# Minibinder interface notes: a dienelactone hydrolase family protein from *Kiloniella laminariae*

The target is a dienelactone hydrolase family protein from the bacterium *Kiloniella laminariae*; the sequence below may be one domain of it. Dienelactone hydrolases are best known for their part in the bacterial breakdown of chlorinated aromatic compounds.

Target sequence: MLVLVITDIWGRGSATDRWVLDLQKAGYEVLLLDPYEGQKRSFANETEAYTAFIECCGHEGYARRVESAVGQIAVQKPNSGLVLLGFSAGASAAWRVVGSGEKHGISHLIGFYPGQIRNNLGLSPGCPVTLIFPAAEDHFSVDDTISALREKQEVVCFKAEGAHGFLNPLSHNYCASEAQKYTDVICAEEKILIAFDVRNAIAELVGSIMSEEERASGS

The binder is a minibinder of 66 residues.

Starting design: MKREEFLEYLVALRSLFGKPAKEEYEEFKRLFKAGDYEGASKKYREMRKDLNFVYVPSRSEIEEVE

Computed backbone of the complex, before any changes:
């Protein structure tokens, strides 16, 4: 089972290094995609990181890179399962790919705090999607976004207690305890990132944010 | 090229091109075994020049090829 880690605008750093290590310990092979061609970049603040992201690829370009990478993985690793694990801009880019109508052998998308998803709510994913939103977003209603997404086949949403960027130490919203809770759930000793098992584990972590009908149906 | 760096290249290429072993992967191995490290590095870059992702070797995978 392969995991493609799709970074936020910060790119490669201590957060992604930790995720890679923990996924490898769980028995996954890990692939990485970032906006900066695999090079660690240093930014003074989020504004500088966002500027670099826009200059290097932007949101549209990042979605194209994810789509290209998924296609290449399908060629290089045929018959391997593939899970996408995306953060912020990376989660939003991955959403656009799984909702494109093309089949790339993606078994599951796990996305954390996708912001730009608000601009692509009309898409219907071709695989299971699990999204973890922050408690609130500055630019849109999290609750309204979850309500729209929950009507879609294959989509399950959760709301974390943390703010946007709570998983990344470079974010001023970093929360080490919340980051550890989600890392432990996703990278549990069981090697299976099957949507049913992951969703049940997250539901136990955050309570009954998931719709009762979805849980009753075994999704 | 340092030995540890080559081992990372070897694991990454084995994962992507070595199961089943592709001709390009066997050529990379031949260049390294012959001590042609410049040729092995060039072959590594050629094999992945259009890839939009990085394969991240695990410590245990590197230890297996030592």
């Amino acid at each position: 089972m392969l995991v493609l880690v799709i970074t936020d605008i910060w790119g490669r750093g201590s957060a992604t290094d930790r995720w890679v290590l923990d996924l490898q310990k769980a028995g996954y092979e890990v692939l990485l995609l970032d906006p900066y061609e695999g090079q660690k970049r240093s930014f003074a603040n989020e504004t500088e990181a966002y500027t670099a992201f826009i200059e290097c690829c932007g949101h549209e370009g990042y979605a194209r890179r994810v789509e290209s990478a998924v296609g290449q993985i399908a060629v290089q690793k045929p018959n391997s399962g593939l899970v996408l694990l995306g953060f912020s801009a990376g989660a939003s880019a991955a959403w656009r790919v799984v909702g494109s109508g093309e089949k790339h052998g993606i078994s599951h998308l796990i996305g954390f705090y996708p912001g730009q998803i608000r601009n692509n709510l009309g898409l219907s994913p071709g695989c299971p999607v699990t999204l973890i939103f922050p408690a609130a977003e500055d630019h849109f209603s999290v609750d309204d976004t979850i309500s729209a997404l929950r009507e879609k086949q294959e989509v399950v949403c959760f709301k974390a207690e943390g703010a946007h960027g709570f998983l990344n130490p470079l974010s001023h919203n970093y929360c080490a305890s919340e980051a550890q809770k989600y890392t432990d759930v996703i990278c549990a000793e069981e090697k299976i990132l099957i949507a049913f098992d992951v969703r049940n584990a997250i539901a136990e972590l955050v309570g009954s944010i998931m719709s009762e009908e979805e849980r009753a149906s075994g999704s | 090229m340092k030995r540890e760096e080559f081992l990372e290249y070897l694991v990454a290429l084995r994962s992507l091109f070595g199961k089943p072993a592709k001709e390009e992967y066997e050529e990379f191995k031949r260049l390294f075994k012959a001590g042609d490290y410049e040729g092995a590095s060039k072959k590594y870059r050629e094999m992945r020049k259009d890839l939009n992702f990085v394969y991240v070797p695990s410590r245990s995978e590197i230890e297996e090829v030592e």

The site on the target combined three kinds of surface. A strand ran from E29 through V30, L31 and L32 to L33, greasy except for the acidic E29. Beside it lay helix residues R65, S68, A69, Q72, I73 and Q76, followed by K77 in a loop. V20 and Q24, on another helix, completed the site. The starting binder met this surface with the end of its helix 1 (S15, L16, F17) and with a long loop (D50 to S58).

Structures and outcomes alike were computed: each verdict is a model's reading of the interface, not a laboratory result, and whether any design really binds is unknown. Each design was compared with the baseline, the best design so far, and replaced it only if predicted to do better.

## The binder's long loop, N52 to S58

The first design carried N52→D + Y55→P. In the baseline, N52 hydrogen-bonded to the target's S68, packed against A69 and made a backbone hydrogen bond to Q72. Y55 hydrogen-bonded to the target's E29 and packed on E29 and L31. The pair was predicted to destabilize the complex severely, and the baseline stayed as it was. The model settled on no clear placement for either new residue, so there were no new contacts to read. Proline lacks tyrosine's aromatic ring and hydroxyl, which may have mattered, but the two mutations were not separated.

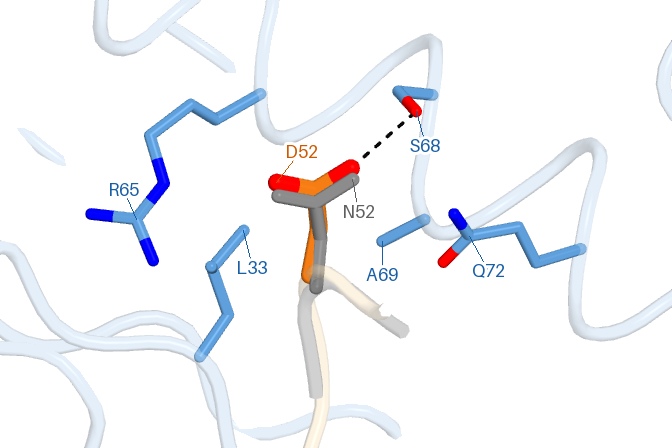
Close-up of N52→D, with the old side chain in gray, the new one in orange and the target's L33, R65, S68, A69 and Q72 in blue. Throughout, dashed lines are the polar contacts of just the one model drawn; the text goes by what most predictions agree on, which may be fewer bonds.

The next design joined the loop to helix 1 with L16→H + V54→I. L16 had packed on the target's K77, while V54 had paired backbone to backbone with L32. By the model, this design was less likely to bind, and it was not kept. I54 held the backbone pairing and added packing on the target's R12, L32 and G38, but H16 made only slight contact with Q76. Elsewhere the binder lost S15's hydrogen bond to K77, L51's packing on Q72 and Y55's hydrogen bond to E29. These losses probably outweighed the extra packing at 54.

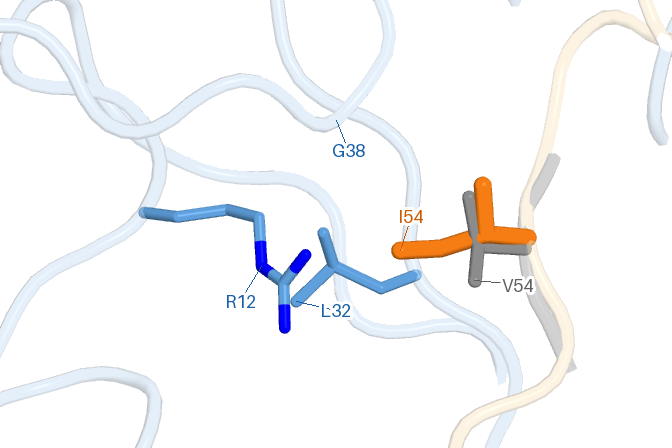
Close-up of V54→I beside the target's R12, L32 and G38.

S58→K was tried alone. S58 sat near the end of the loop and packed on the target's Q24. The model saw almost no difference in predicted binding, and the baseline was retained. K58 still packed on Q24. Y55's hydrogen bond to E29 disappeared, but so did the closeness of two like charges, the binder's E61 and the target's E29. One loss and one relief may have roughly cancelled.

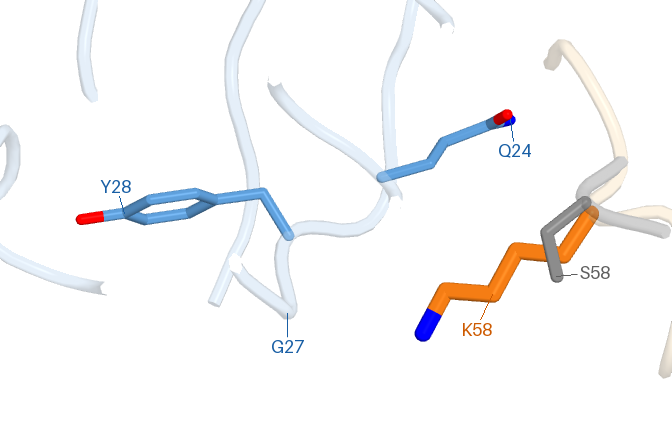
Close-up of S58→K beside the target's Q24, G27 and Y28.

## Helix 1's end and the middle of the loop

S15→A + F53→L touched both contact regions at once. S15 made hydrogen bonds to the target's K77 through its side chain and its backbone. F53 packed on L31, A69, Q72 and I73, bridging the target's strand and helix. The complex was predicted to bind far more weakly, so neither mutation was carried forward. No clear interface emerged for the new residues. Alanine cannot make serine's side-chain hydrogen bond, and leucine is smaller than phenylalanine and not aromatic; either change could have contributed.

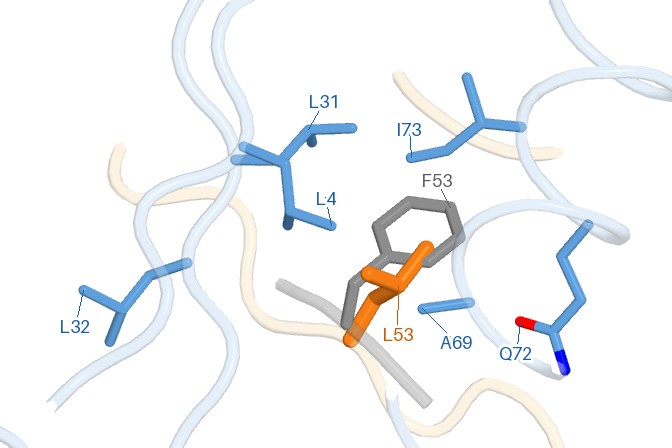
Close-up of F53→L beside the target's L4, L31, L32, A69, Q72 and I73.

P57→R was another single mutation. P57 made a backbone hydrogen bond to the target's Q24. Arginine there was predicted to destabilize the complex strongly, and the baseline did not change. The model no longer placed this part of the binder with any certainty. The old contact came from the backbone, so it does not by itself explain the size of the drop; swapping a rigid residue for a long, charged one may have disturbed the loop.

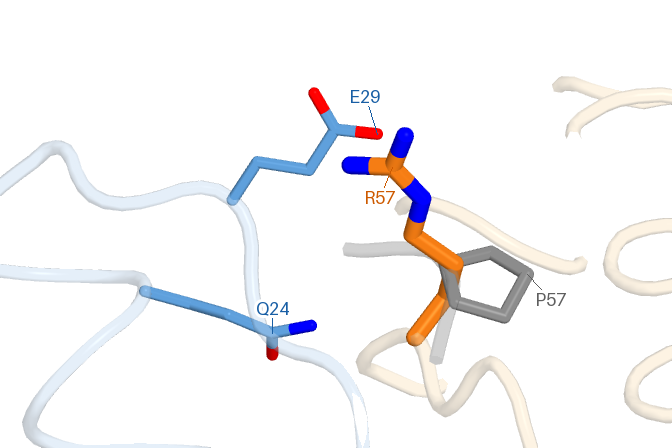
Close-up of P57→R beside the target's Q24 and E29.

P20→S + N52→F followed. P20 lay in a different binder loop and had no steady contact with the target; N52 still had its hydrogen bond to S68, its packing on A69 and its backbone bond to Q72. This design was predicted to bind more tightly and became the new baseline, carrying S20 and F52. F52 packed on the target's R65, S68 and A69 and kept the backbone hydrogen bond to Q72, giving up only the side-chain bond to S68. The larger aromatic surface is a likely reason for the gain, though P20→S was never tested apart from it. S20 still touched nothing on the target.

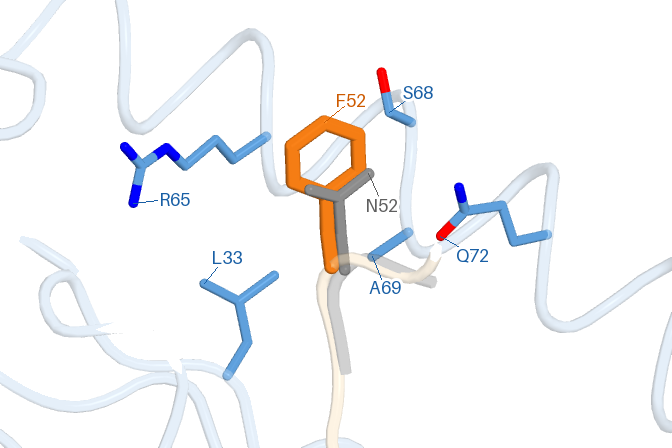
Close-up of N52→F beside the target's L33, R65, S68, A69 and Q72.

## Helix 1 against Q76 and K77, with loop position 52

L16→N + F17→M changed two neighbours on helix 1. In the new baseline L16 only grazed the target's Q76, while F17 packed on it. By the model, the double mutant was much less likely to bind, and it was dropped. No dependable contacts could be read for N16 or M17. The design replaced a greasy side chain with a polar one and removed an aromatic ring, and either loss may have hurt.

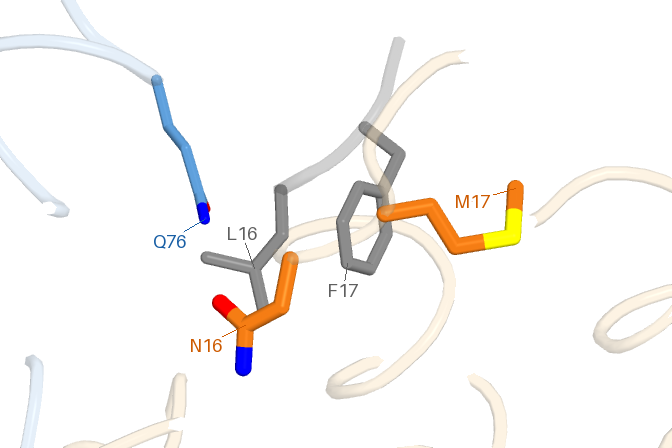
Close-up of L16→N + F17→M beside the target's Q76.

F52→P + Y55→F returned to the loop. F52 had its packing on R65, S68 and A69 and its backbone bond to Q72; Y55 had its hydrogen bond to E29 and its packing on E29 and L31. The model predicted a large loss of stability, leaving the baseline in place. It gave no clear position for either replacement. P52 lost the aromatic ring and F55 lost the hydroxyl, but which mattered more cannot be told.

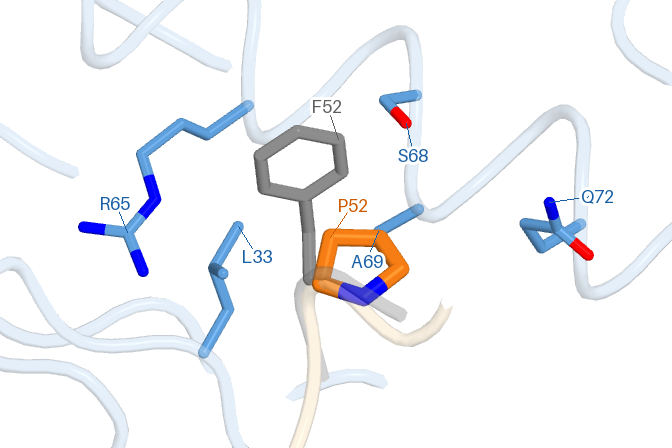
Close-up of F52→P beside the target's L33, R65, S68, A69 and Q72.

L16→F + L51→D came next. L16 was still only brushing Q76, and L51, in the loop, packed on the target's Q72. Predicted binding was about level with the baseline, which therefore stood. F16 packed on the target's L2, L31, Q76 and K77 and added a backbone hydrogen bond to K77; D51 still packed on Q72. The binder's E8 also formed a salt bridge with the target's R12. Against this, S15 lost its bond to K77, and F52 lost both its packing on A69 and its backbone bond to Q72. The gains and losses may have balanced.

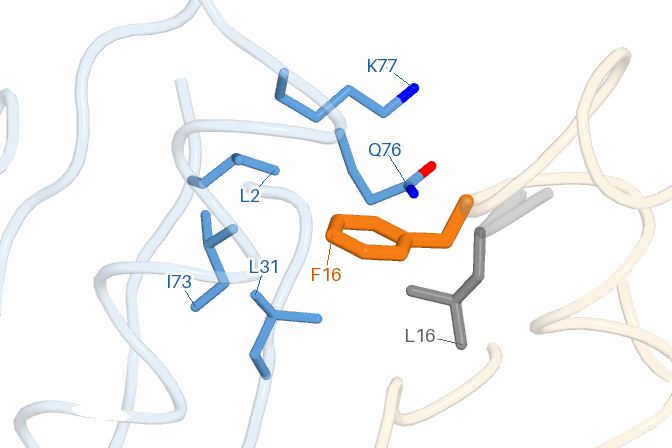
Close-up of L16→F beside the target's L2, L31, I73, Q76 and K77.

## The loop from D50 to P57, with S15 and F17

V54→A + P57→L altered two residues whose recorded contacts were both made by the backbone: V54 with L32, and P57 with Q24. The pair was predicted to weaken binding greatly, and the baseline was kept. The new residues had no settled arrangement against the target. Alanine is smaller than valine, and leucine lacks proline's rigidity, so the loop may have held its shape less well.

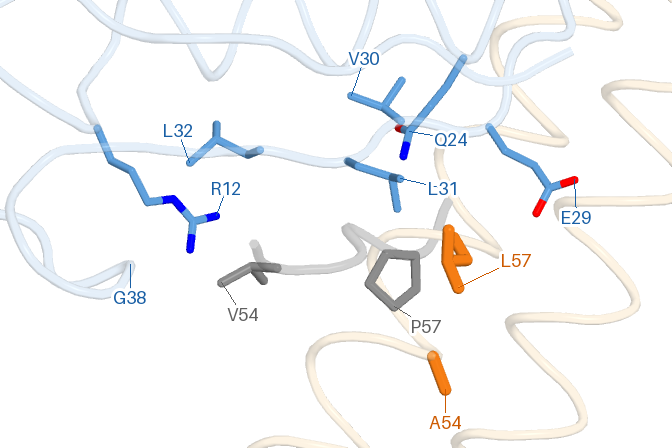
V54→A + P57→L laid onto the earlier design's pose, beside the target's R12, Q24, E29, V30, L31, L32 and G38.

F17→Q + L51→V changed the residues packing on the target's Q76 and Q72 respectively. The outcome was a severe predicted destabilization, and neither mutation was adopted. Again no reliable contacts were available. The loss of the aromatic ring at 17 is a plausible contributor, but the smaller side chain at 51 changed at the same time.

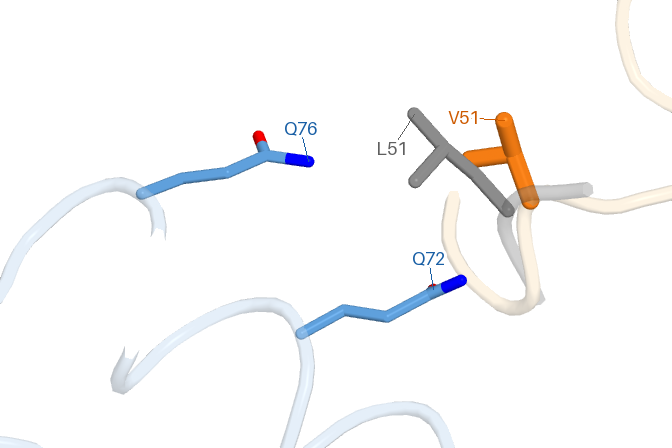
Close-up of L51→V beside the target's Q72 and Q76.

L51→K + F52→Q put two polar side chains side by side. L51 had packed on Q72; F52 had packed on R65, S68 and A69, with its backbone bound to Q72. The design was predicted to bind more weakly than the baseline and was set aside. K51 hydrogen-bonded to the target's Q76, and E8 gained a salt bridge with R12. Q52 kept its contacts with S68, A69 and Q72 but lost R65. S15's bond to K77, F17's packing on Q76 and F53's packing on Q72 also went. The new polar contacts probably did not repay the lost packing.

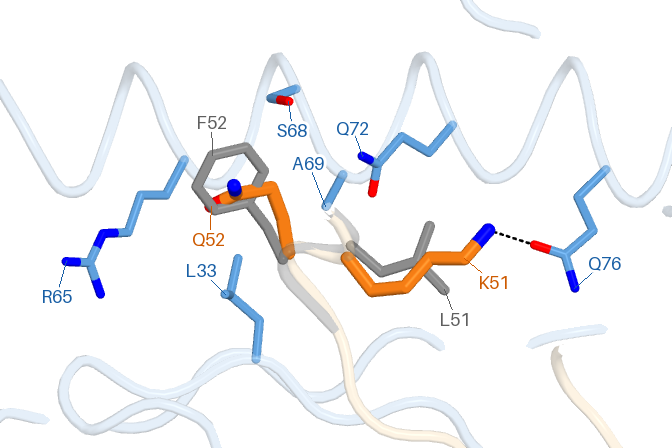
Close-up of L51→K + F52→Q beside the target's L33, R65, S68, A69, Q72 and Q76.

S15→G + L51→R was next. S15's side chain hydrogen-bonded to the target's K77, and L51 packed on Q72. By the model this version was less likely to bind, so the baseline held. G15 made a backbone hydrogen bond to K77, R51 still packed on Q72, and F53 gained packing on L33. However, F52 lost its packing on S68 and A69 and its backbone bond to Q72. That loss at 52 is the likeliest sign of trouble, though the contacts do not show which mutation caused it.

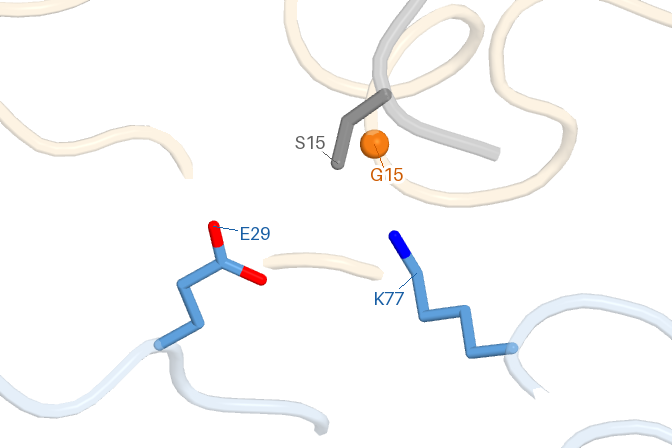
Close-up of S15→G beside the target's E29 and K77.

D50→L + Y55→H altered the start and middle of the loop. D50 made a backbone hydrogen bond to the target's Q72; Y55 hydrogen-bonded to E29 and packed on E29 and L31. The complex was predicted to be far less stable, and the baseline was unchanged. The model offered no clear contacts for L50 or H55. Histidine is smaller than tyrosine and lacks its hydroxyl, while leucine removed a charge at 50; the effects remain entangled.

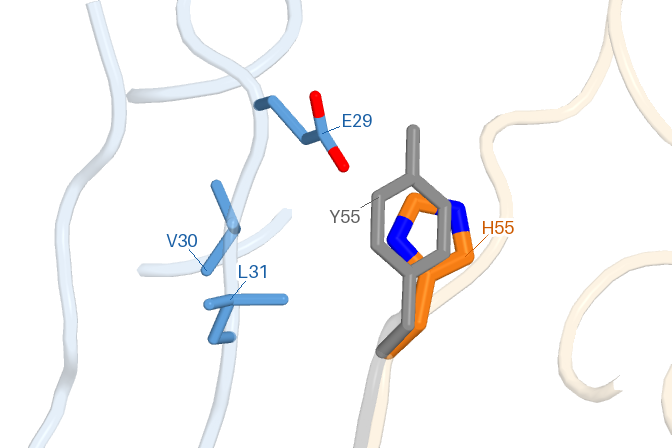
Close-up of Y55→H beside the target's E29, V30 and L31.

## Positions away from the target

Y25→F changed a helix 2 residue with no steady contact with the target. It was predicted to stabilize the complex and became the new baseline. F25 did not touch the target either; the one recorded gain was L16 packing on K77 again. Since the mutation only removed a hydroxyl, its benefit may have come from within the binder, but the contacts do not explain it.

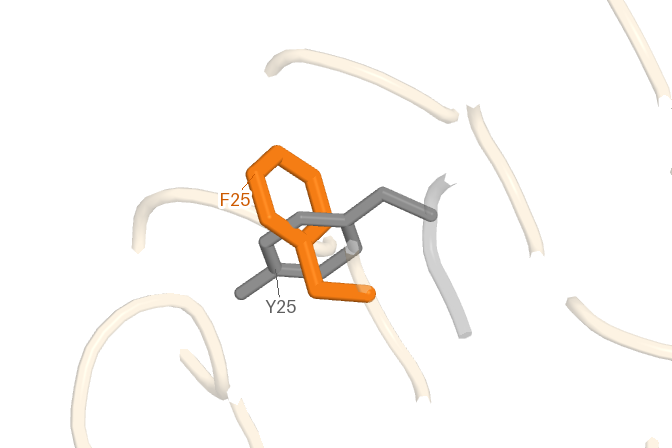
Close-up of Y25→F, with no target residue near enough to be drawn.

L7→K + L10→Y changed two helix 1 residues that also lacked steady target contacts. Predicted binding was essentially unchanged, and the baseline remained. Neither K7 nor Y10 reached the target, which fits the absence of a clear effect.

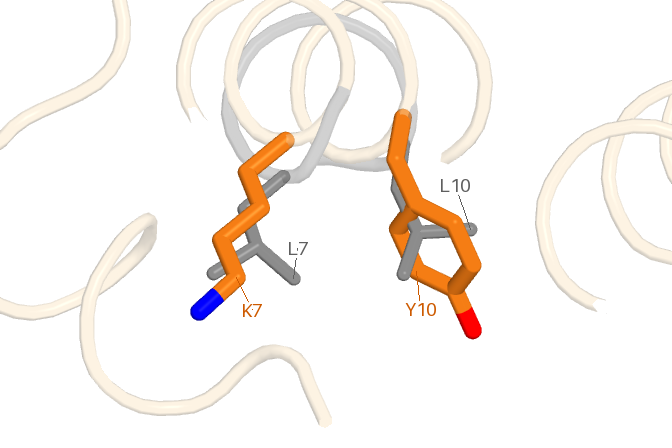
Close-up of L7→K + L10→Y, with no target residue near enough to be drawn.

## The final design

The best design carried P20→S, N52→F and Y25→F, and was predicted to bind more tightly than the starting design. Its loop kept the backbone pairing with the target's V30 and L32, and F52 added packing on R65, S68 and A69.

Final design: MKREEFLEYLVALRSLFGKSAKEEFEEFKRLFKAGDYEGASKKYREMRKDLFFVYVPSRSEIEEVE

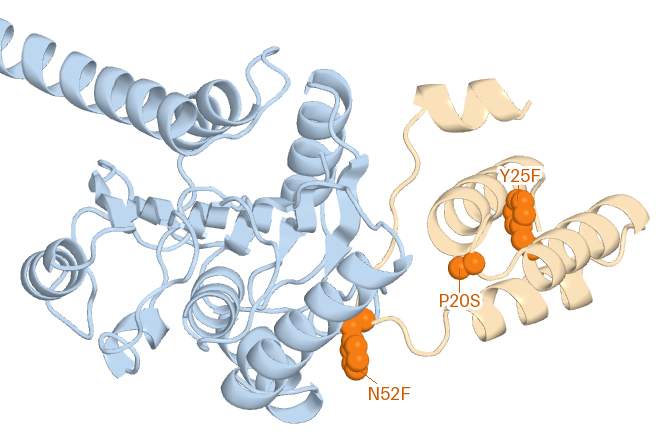
The whole final complex, with the target in pale blue, the binder in pale orange and the side chains that differ from the start as orange spheres.

## What this target wants from a binder

The predictions favor a loop that lies along the target's strand and reaches its neighbouring helix. At 52, a large aromatic side chain suited R65, S68 and A69; aspartate, proline and glutamine all appeared in designs that fared worse, though always with a partner mutation. F53 and Y55 are best kept: every design that changed either was predicted to be far weaker, but none changed one alone. Proline at 57 has firmer support, since arginine failed there by itself. V54 should keep its backbone pairing; isoleucine added contacts but was never tested alone, and alanine came in a much weaker pair.

On helix 1, the predictions favor a greasy residue at 16, where phenylalanine was tolerated and histidine and asparagine came in weaker designs. They also favor keeping phenylalanine at 17 and serine at 15, facing Q76 and K77, again with the doubt that comes from paired mutations. D50 is safer left alone for the same reason.

Position 51 is harder to read: aspartate appeared in a design level with the baseline, while valine, lysine and arginine appeared in weaker ones. Position 58 accepted lysine. Away from the target, Y25→F helped for reasons the contacts do not show, so such positions also deserve testing. Above all, the predictions advise against trading the loop's aromatic packing for new polar contacts, or disturbing its shape near P57.